Fitting a nanobody to a helical face of flavin reductase

A surface that mixes exposed hydrophobic side chains with charged ones asks a binder to cover the former without stranding the latter away from water. This mostly helical site on a Micromonosporaceae flavin reductase poses that problem. All structures and binding outcomes here come from computed models, not measurements.

Target sequence: MTEGTEHLPARPSWDCRVCAQPWPCPPARETLGRGHNRMDLAVKMWDYLEEAARDMPQVPAPELFDRFLRWTQ

Starting nanobody: EVQLVESGGGVVQPGGSLRLSCAASGFTVSDGDLYWYRQAAGIERELIASILTGGSTDYVDSVKGRFTISRDNSENTMYLQMNSLRAEDTGLYYCAAFVATDSIFGRYWGQGTLVTVSS

This is the structural model for those sequences.
Amino acid sequence: MTEGTEHLPARPSWDCRVCAQPWPCPPARETLGRGHNRMDLAVKMWDYLEEAARDMPQVPAPELFDRFLRWTQ
Amino acid sequence: EVQLVESGGGVVQPGGSLRLSCAASGFTVSDGDLYWYRQAAGIERELIASILTGGSTDYVDSVKGRFTISRDNSENTMYLQMNSLRAEDTGLYYCAAFVATDSIFGRYWGQGTLVTVSS
Repeated sequence: MTEGTEHLPARPSWDCRVCAQPWPCPPARETLGRGHNRMDLAVKMWDYLEEAARDMPQVPAPELFDRFLRWTQ
Repeated sequence: EVQLVESGGGVVQPGGSLRLSCAASGFTVSDGDLYWYRQAAGIERELIASILTGGSTDYVDSVKGRFTISRDNSENTMYLQMNSLRAEDTGLYYCAAFVATDSIFGRYWGQGTLVTVSS
């Protein structure tokens, strides 16, 4: 586990670089939530979802939606 | 094929009201995250309102209390009710749908409908 609070995704796995859980992990969600109003957060997470879909084409789109977007709703 | 078609724009005096419609085809509106954006001349497109798949809504501060986003699943249509309109609300209004289902994955935009608020 590294020092600091930068829970960022590793590519192409999208596992968290710090805790190795699927990103966005709980700490990443907390940081993202503090950094954006709710509407901007949702749009930003759509940007990430599209990037993740390119890296993980085998993962069905509804599963990516659940992972990247459901927690913002 | 996914399509979004806006309508309801027009010329209105300050303090007036308009209701914009965004008719969707090719997907069910309740399956998408739906948005209204607006663009004034010479300015970047601004996100102003959202209604998400779960039904929660949000607005930018400049329109809170004056604008209401909604959807009607039976008509497969999203709406923006705009009250207490001001000159600064003048612009081209776009609807957008961001969809990630088994059959549809993408971000889709309408052509825009023009709202002019002038005395």

Numbering runs sequentially along each chain, not by an antibody scheme. Initially, the binder's CDR3 lays Phe98, Ala100 and Phe105 over the patch around target Trp46, while its Arg107 pairs with target Asp47 and Glu50. CDR2 and framework residues cover target Met39, and CDR1 and CDR2 reach target Gln73. Each trial modifies the best design so far, called the parent.

Introduce D33K and F98R, and the result is a steep decline in predicted binding. Binder Asp33 hydrogen-bonds to target Trp46 and Gln73, and Phe98 rests on target Val43 and Trp46. The variant cannot be placed reliably, perhaps because long, positive side chains are costly to bury there.

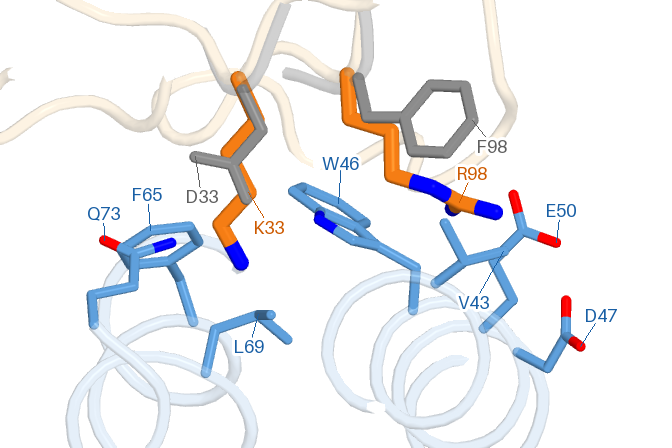
D33K and F98R overlaid on the parent's pose, with old side chains gray, new ones orange, and target residues including Trp46 and Gln73 blue. In every panel, a dashed line is a polar contact in that particular model; a bond that most other predictions lack is treated as absent in the text.

Against the parent, A100W with D102Y likely loses heavily on binding. Binder Ala100 nestles among target Trp46, Ala61 and Phe65, whereas Asp102 only grazes target Pro62. No dependable complex emerges. Tryptophan may overfill alanine's space, though neither change is isolated.

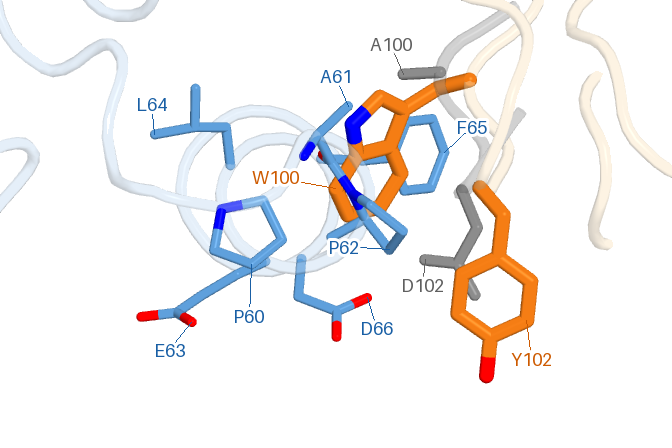
A100W and D102Y overlaid on the parent's pose, near target Ala61, Pro62 and Phe65.

With L52R and R107H, modelled association deteriorates sharply, leaving the pose uncertain. Binder Leu52 lies against target Gln73, and Arg107 forms salt bridges to target Asp47 and Glu50. Shorter and mostly neutral, histidine probably cannot replace those bridges.

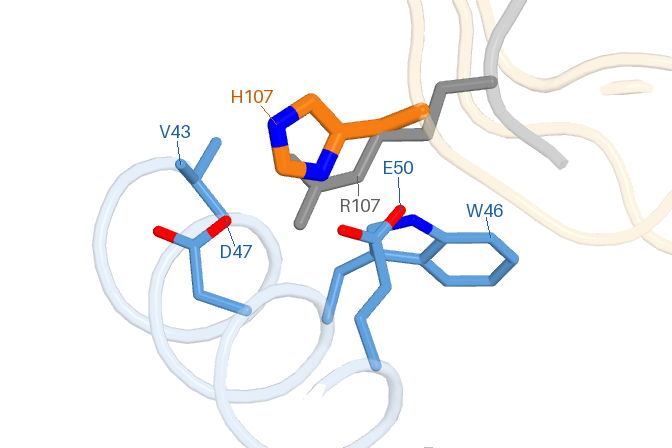
R107H beside target Trp46, Asp47 and Glu50.

The S50F and S56E variant is predicted to be a far worse binder than the parent. Binder Ser50 touches target Met39, and Ser56 skims target Arg38 and Gln73. Phenylalanine could crowd the methionine, but there is no trustworthy structure to check.

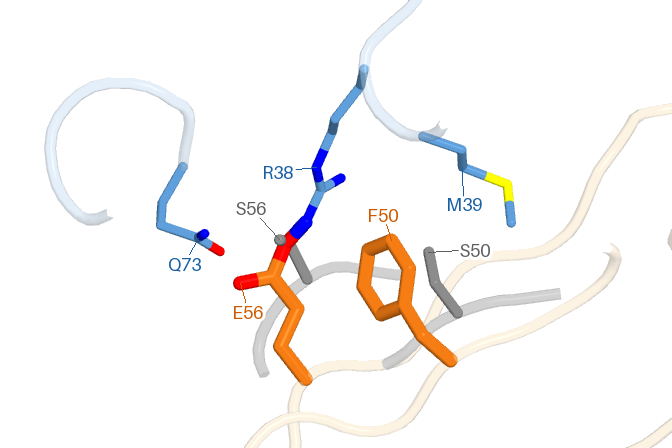
S50F and S56E beside target Arg38, Met39 and Gln73.

Once S56D and D58E are made, the computed interaction is badly undermined. Binder Asp58 leans on target Met39, with Ser56 at the fringe. Extra negative charge near target Arg38 looks reasonable, yet no convincing pose results, and the contacts do not explain why.

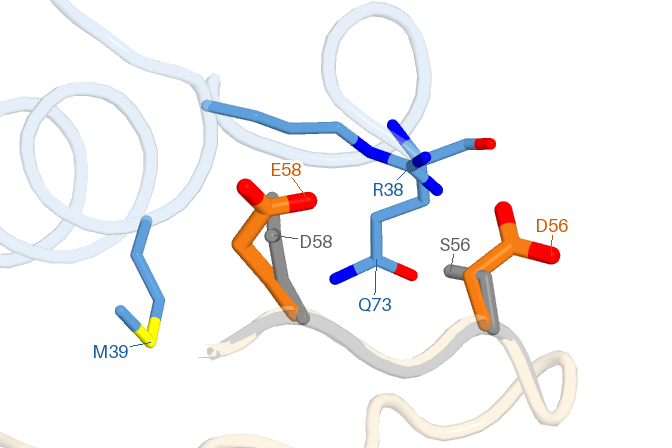
S56D and D58E overlaid on the parent's pose, near target Arg38 and Met39.

Introducing F98P and D102E brings a large drop in predicted binding and no settled pose. Proline removes the aromatic ring covering target Val43 and Trp46 and may distort CDR3. Glutamate lengthens an acid that scarcely reaches target Pro62.

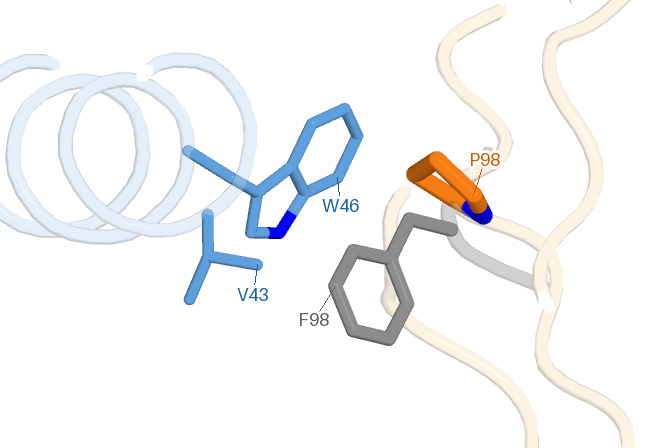
F98P beside target Val43 and Trp46.

Against the parent, T53N with R107G is expected to lose by a wide margin. Binder Thr53 hydrogen-bonds to target Gln73, and the variant's placement is too doubtful to say whether asparagine does. Glycine cannot bridge to target Asp47 and Glu50, a plausible cause.

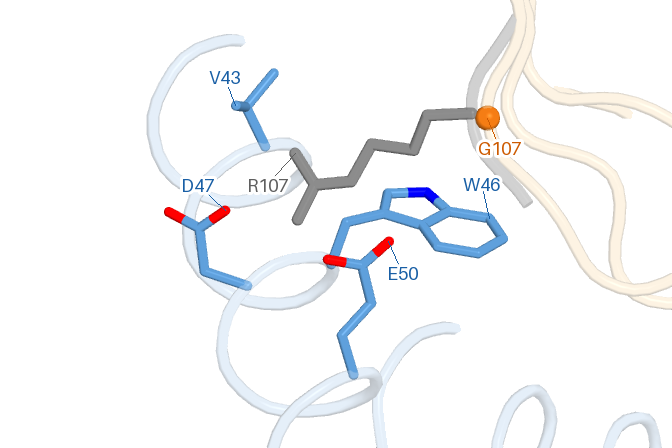
R107G overlaid on the parent's pose, near target Asp47 and Glu50.

With G54S and F98H, modelled association improves. Binder Gly54 hardly meets target Gln73, whereas Ser54 rests against it and makes a backbone hydrogen bond. Binder His98 keeps target Trp46 but loses Val43 in this model, and binder Phe105 gains contact with that tryptophan. Histidine may fit because it retains a flat ring, unlike arginine or proline. Credit cannot be divided, and both changes carry forward.

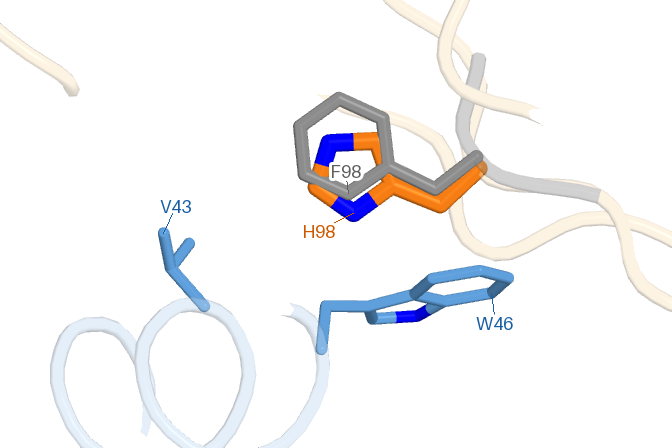
F98H beside target Val43 and Trp46.

The S50E and D58L variant is predicted to bind far worse than this new parent, and its pose is unresolved. Binder Asp58 now forms a salt bridge with target Arg38, which leucine cannot supply. Replacing binder Ser50 with glutamate may also force bulk and charge against target Met39.

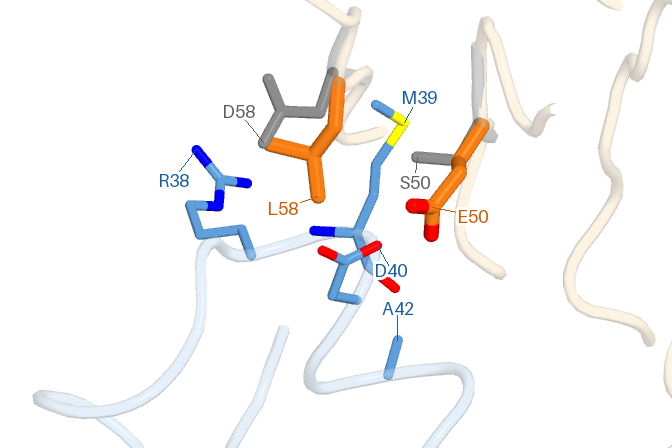
S50E and D58L overlaid on the parent's pose, near target Arg38 and Met39.

Once L52T and A100W are made, the computed interaction is severely weakened, with no credible pose. Threonine shortens the side chain facing target Gln73. The recurring loss with tryptophan suggests, without proving, that binder Ala100 has little spare room beside target Trp46 and Phe65.

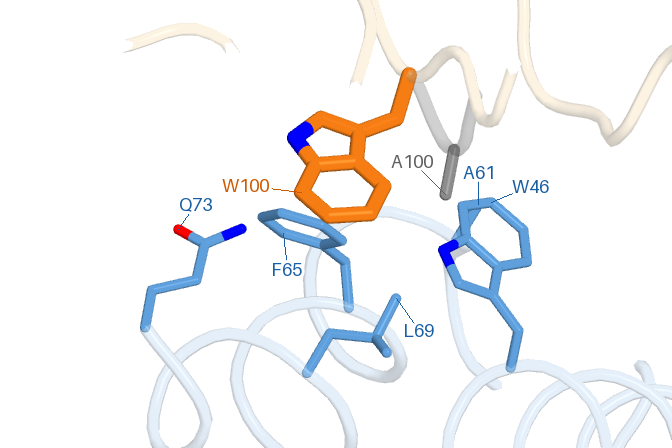
A100W among target Trp46, Ala61 and Phe65.

Introduce L52V and D102T, and predicted binding hardly shifts. Binder Val52 keeps leucine's contact with target Gln73, while Thr102 settles against target Pro62, which aspartate only brushes. Both positions seem to allow some variation, and the parent stays.

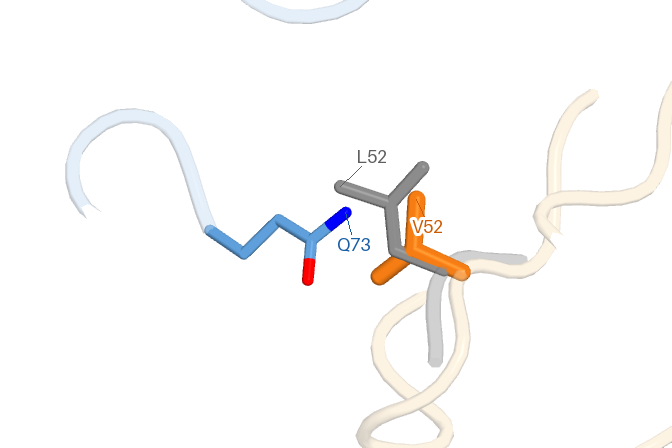
L52V beside target Gln73.

Against the parent, D33N with D102Y is predicted to win by a large margin. Binder Asn33 keeps the contact aspartate now makes with target Phe65 but loses the hydrogen bond to target Gln73. Binder Tyr102 spreads over target Pro60 and Pro62, where aspartate makes little contact. A neutral amide may be cheaper to bury, and aromatic rings stack well on proline. This variant becomes the parent.

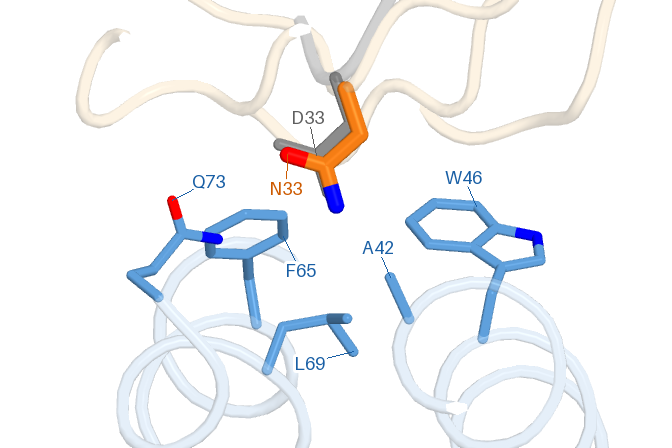
D33N near target Trp46, Phe65 and Gln73.

With S54G and Y102E, modelled association seems to hold, and the parent is retained. Binder Gly54 keeps only the backbone hydrogen bond to target Gln73, and Glu102 touches target Pro62 but not Pro60. New contacts, from binder Leu52 to target Ala42 and binder Thr57 to target Arg38, may compensate. Neither serine nor tyrosine appears essential, hinting that F98H and D33N matter more in their pairs.

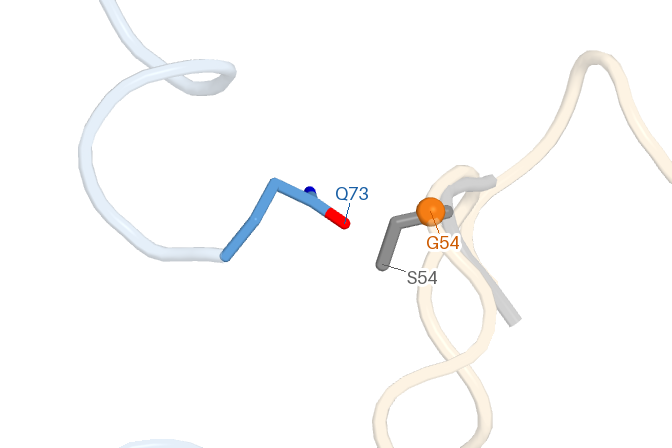
S54G beside target Gln73.

The N33M and R107Y variant is predicted to be a worse binder than the parent. Binder Met33 reaches beyond target Phe65 to Trp46, Leu69 and Gln73, but binder Tyr107 forfeits the salt bridges. Hydrogen bonds to target Gln73 rearrange, and binder His98 loses the target Val43 contact seen in this parent. Extra packing apparently fails to cover these costs.

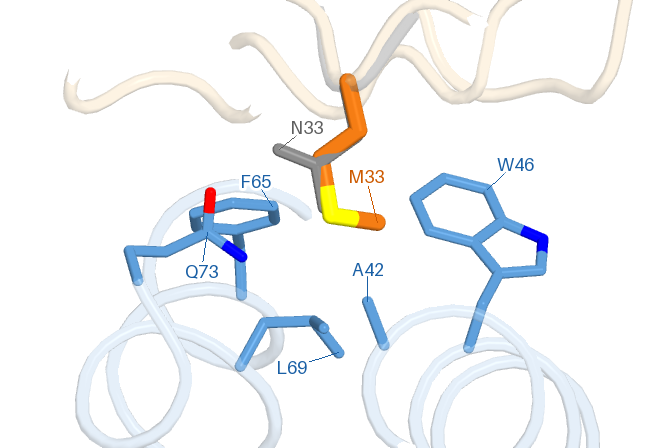
N33M among target Trp46, Phe65, Leu69 and Gln73.

Once Y102H and R107L are made, the computed interaction is greatly weakened. Binder His102 merely skims target Pro62, Leu107 only grazes target Trp46, and binder Asn33 leaves target Phe65. Losing arginine's bridges along with the proline contacts probably outweighs a new backbone hydrogen bond between binder Thr53 and target Gln73.

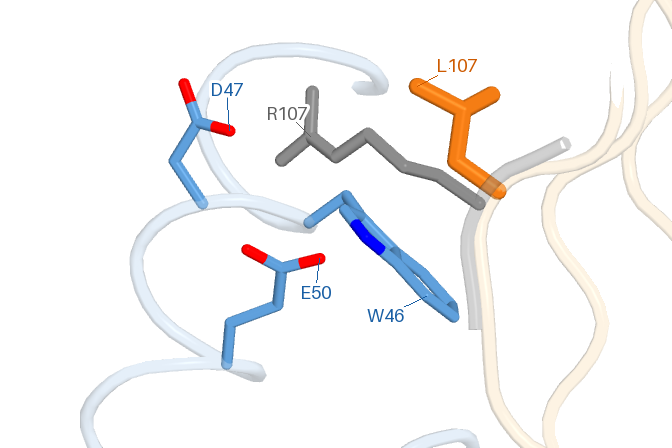
R107L beside target Trp46, Asp47 and Glu50.

Introducing N33I and I104V brings a decline in predicted binding. Binder position 104 has no lasting target contact before or after. Binder Ile33 adds contacts with target Leu69 and Gln73, and binder Thr53 gains a backbone hydrogen bond to that glutamine, but binder Ser54 lets go of it. Isoleucine may disturb this polar corner, although valine could act through loop shape.

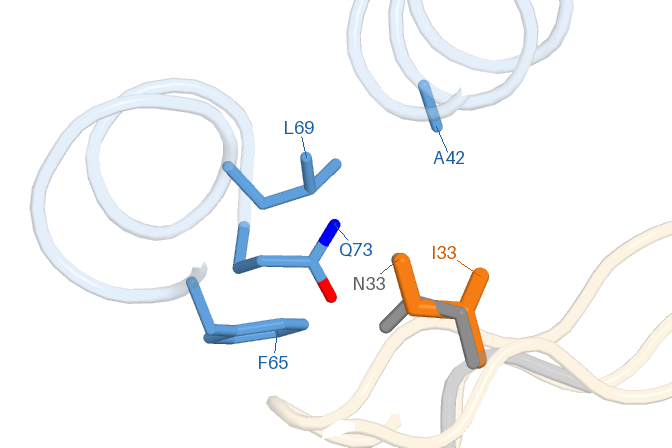
N33I among target Phe65, Leu69 and Gln73.

The best design carries D33N, G54S, F98H and D102Y. Its interface is confidently modelled, and it is predicted to bind far better than the starting nanobody.

Final sequence: EVQLVESGGGVVQPGGSLRLSCAASGFTVSDGNLYWYRQAAGIERELIASILTSGSTDYVDSVKGRFTISRDNSENTMYLQMNSLRAEDTGLYYCAAHVATYSIFGRYWGQGTLVTVSS

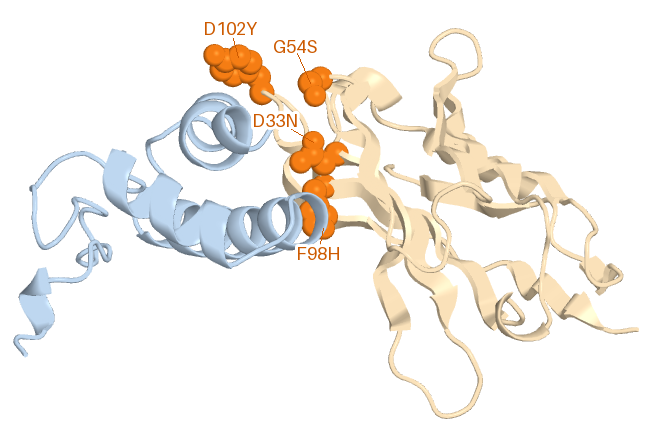
The final complex, target pale blue and binder pale orange, with the D33N, G54S, F98H and D102Y side chains as orange spheres.

The predictions favor a binder that surrounds target Trp46 with a flat ring at 98, a small residue at 100 and the hydrophobic Phe105, which is never varied. They favor a long, positive side chain at binder position 107 for target Asp47 and Glu50, and a compact, neutral amide at 33 against target Phe65. Near target Arg38 and Met39, they favor keeping the binder's small Ser50 and Ser56 and acidic Asp58. Binder positions 54 and 102 appear more forgiving, with serine and tyrosine fitting well. Since all changes come in pairs, these preferences remain inferences. The predictions argue against bulk at 50 or 100, arginine or proline at 98, positive or hydrophobic replacements at 33, and giving up Arg107.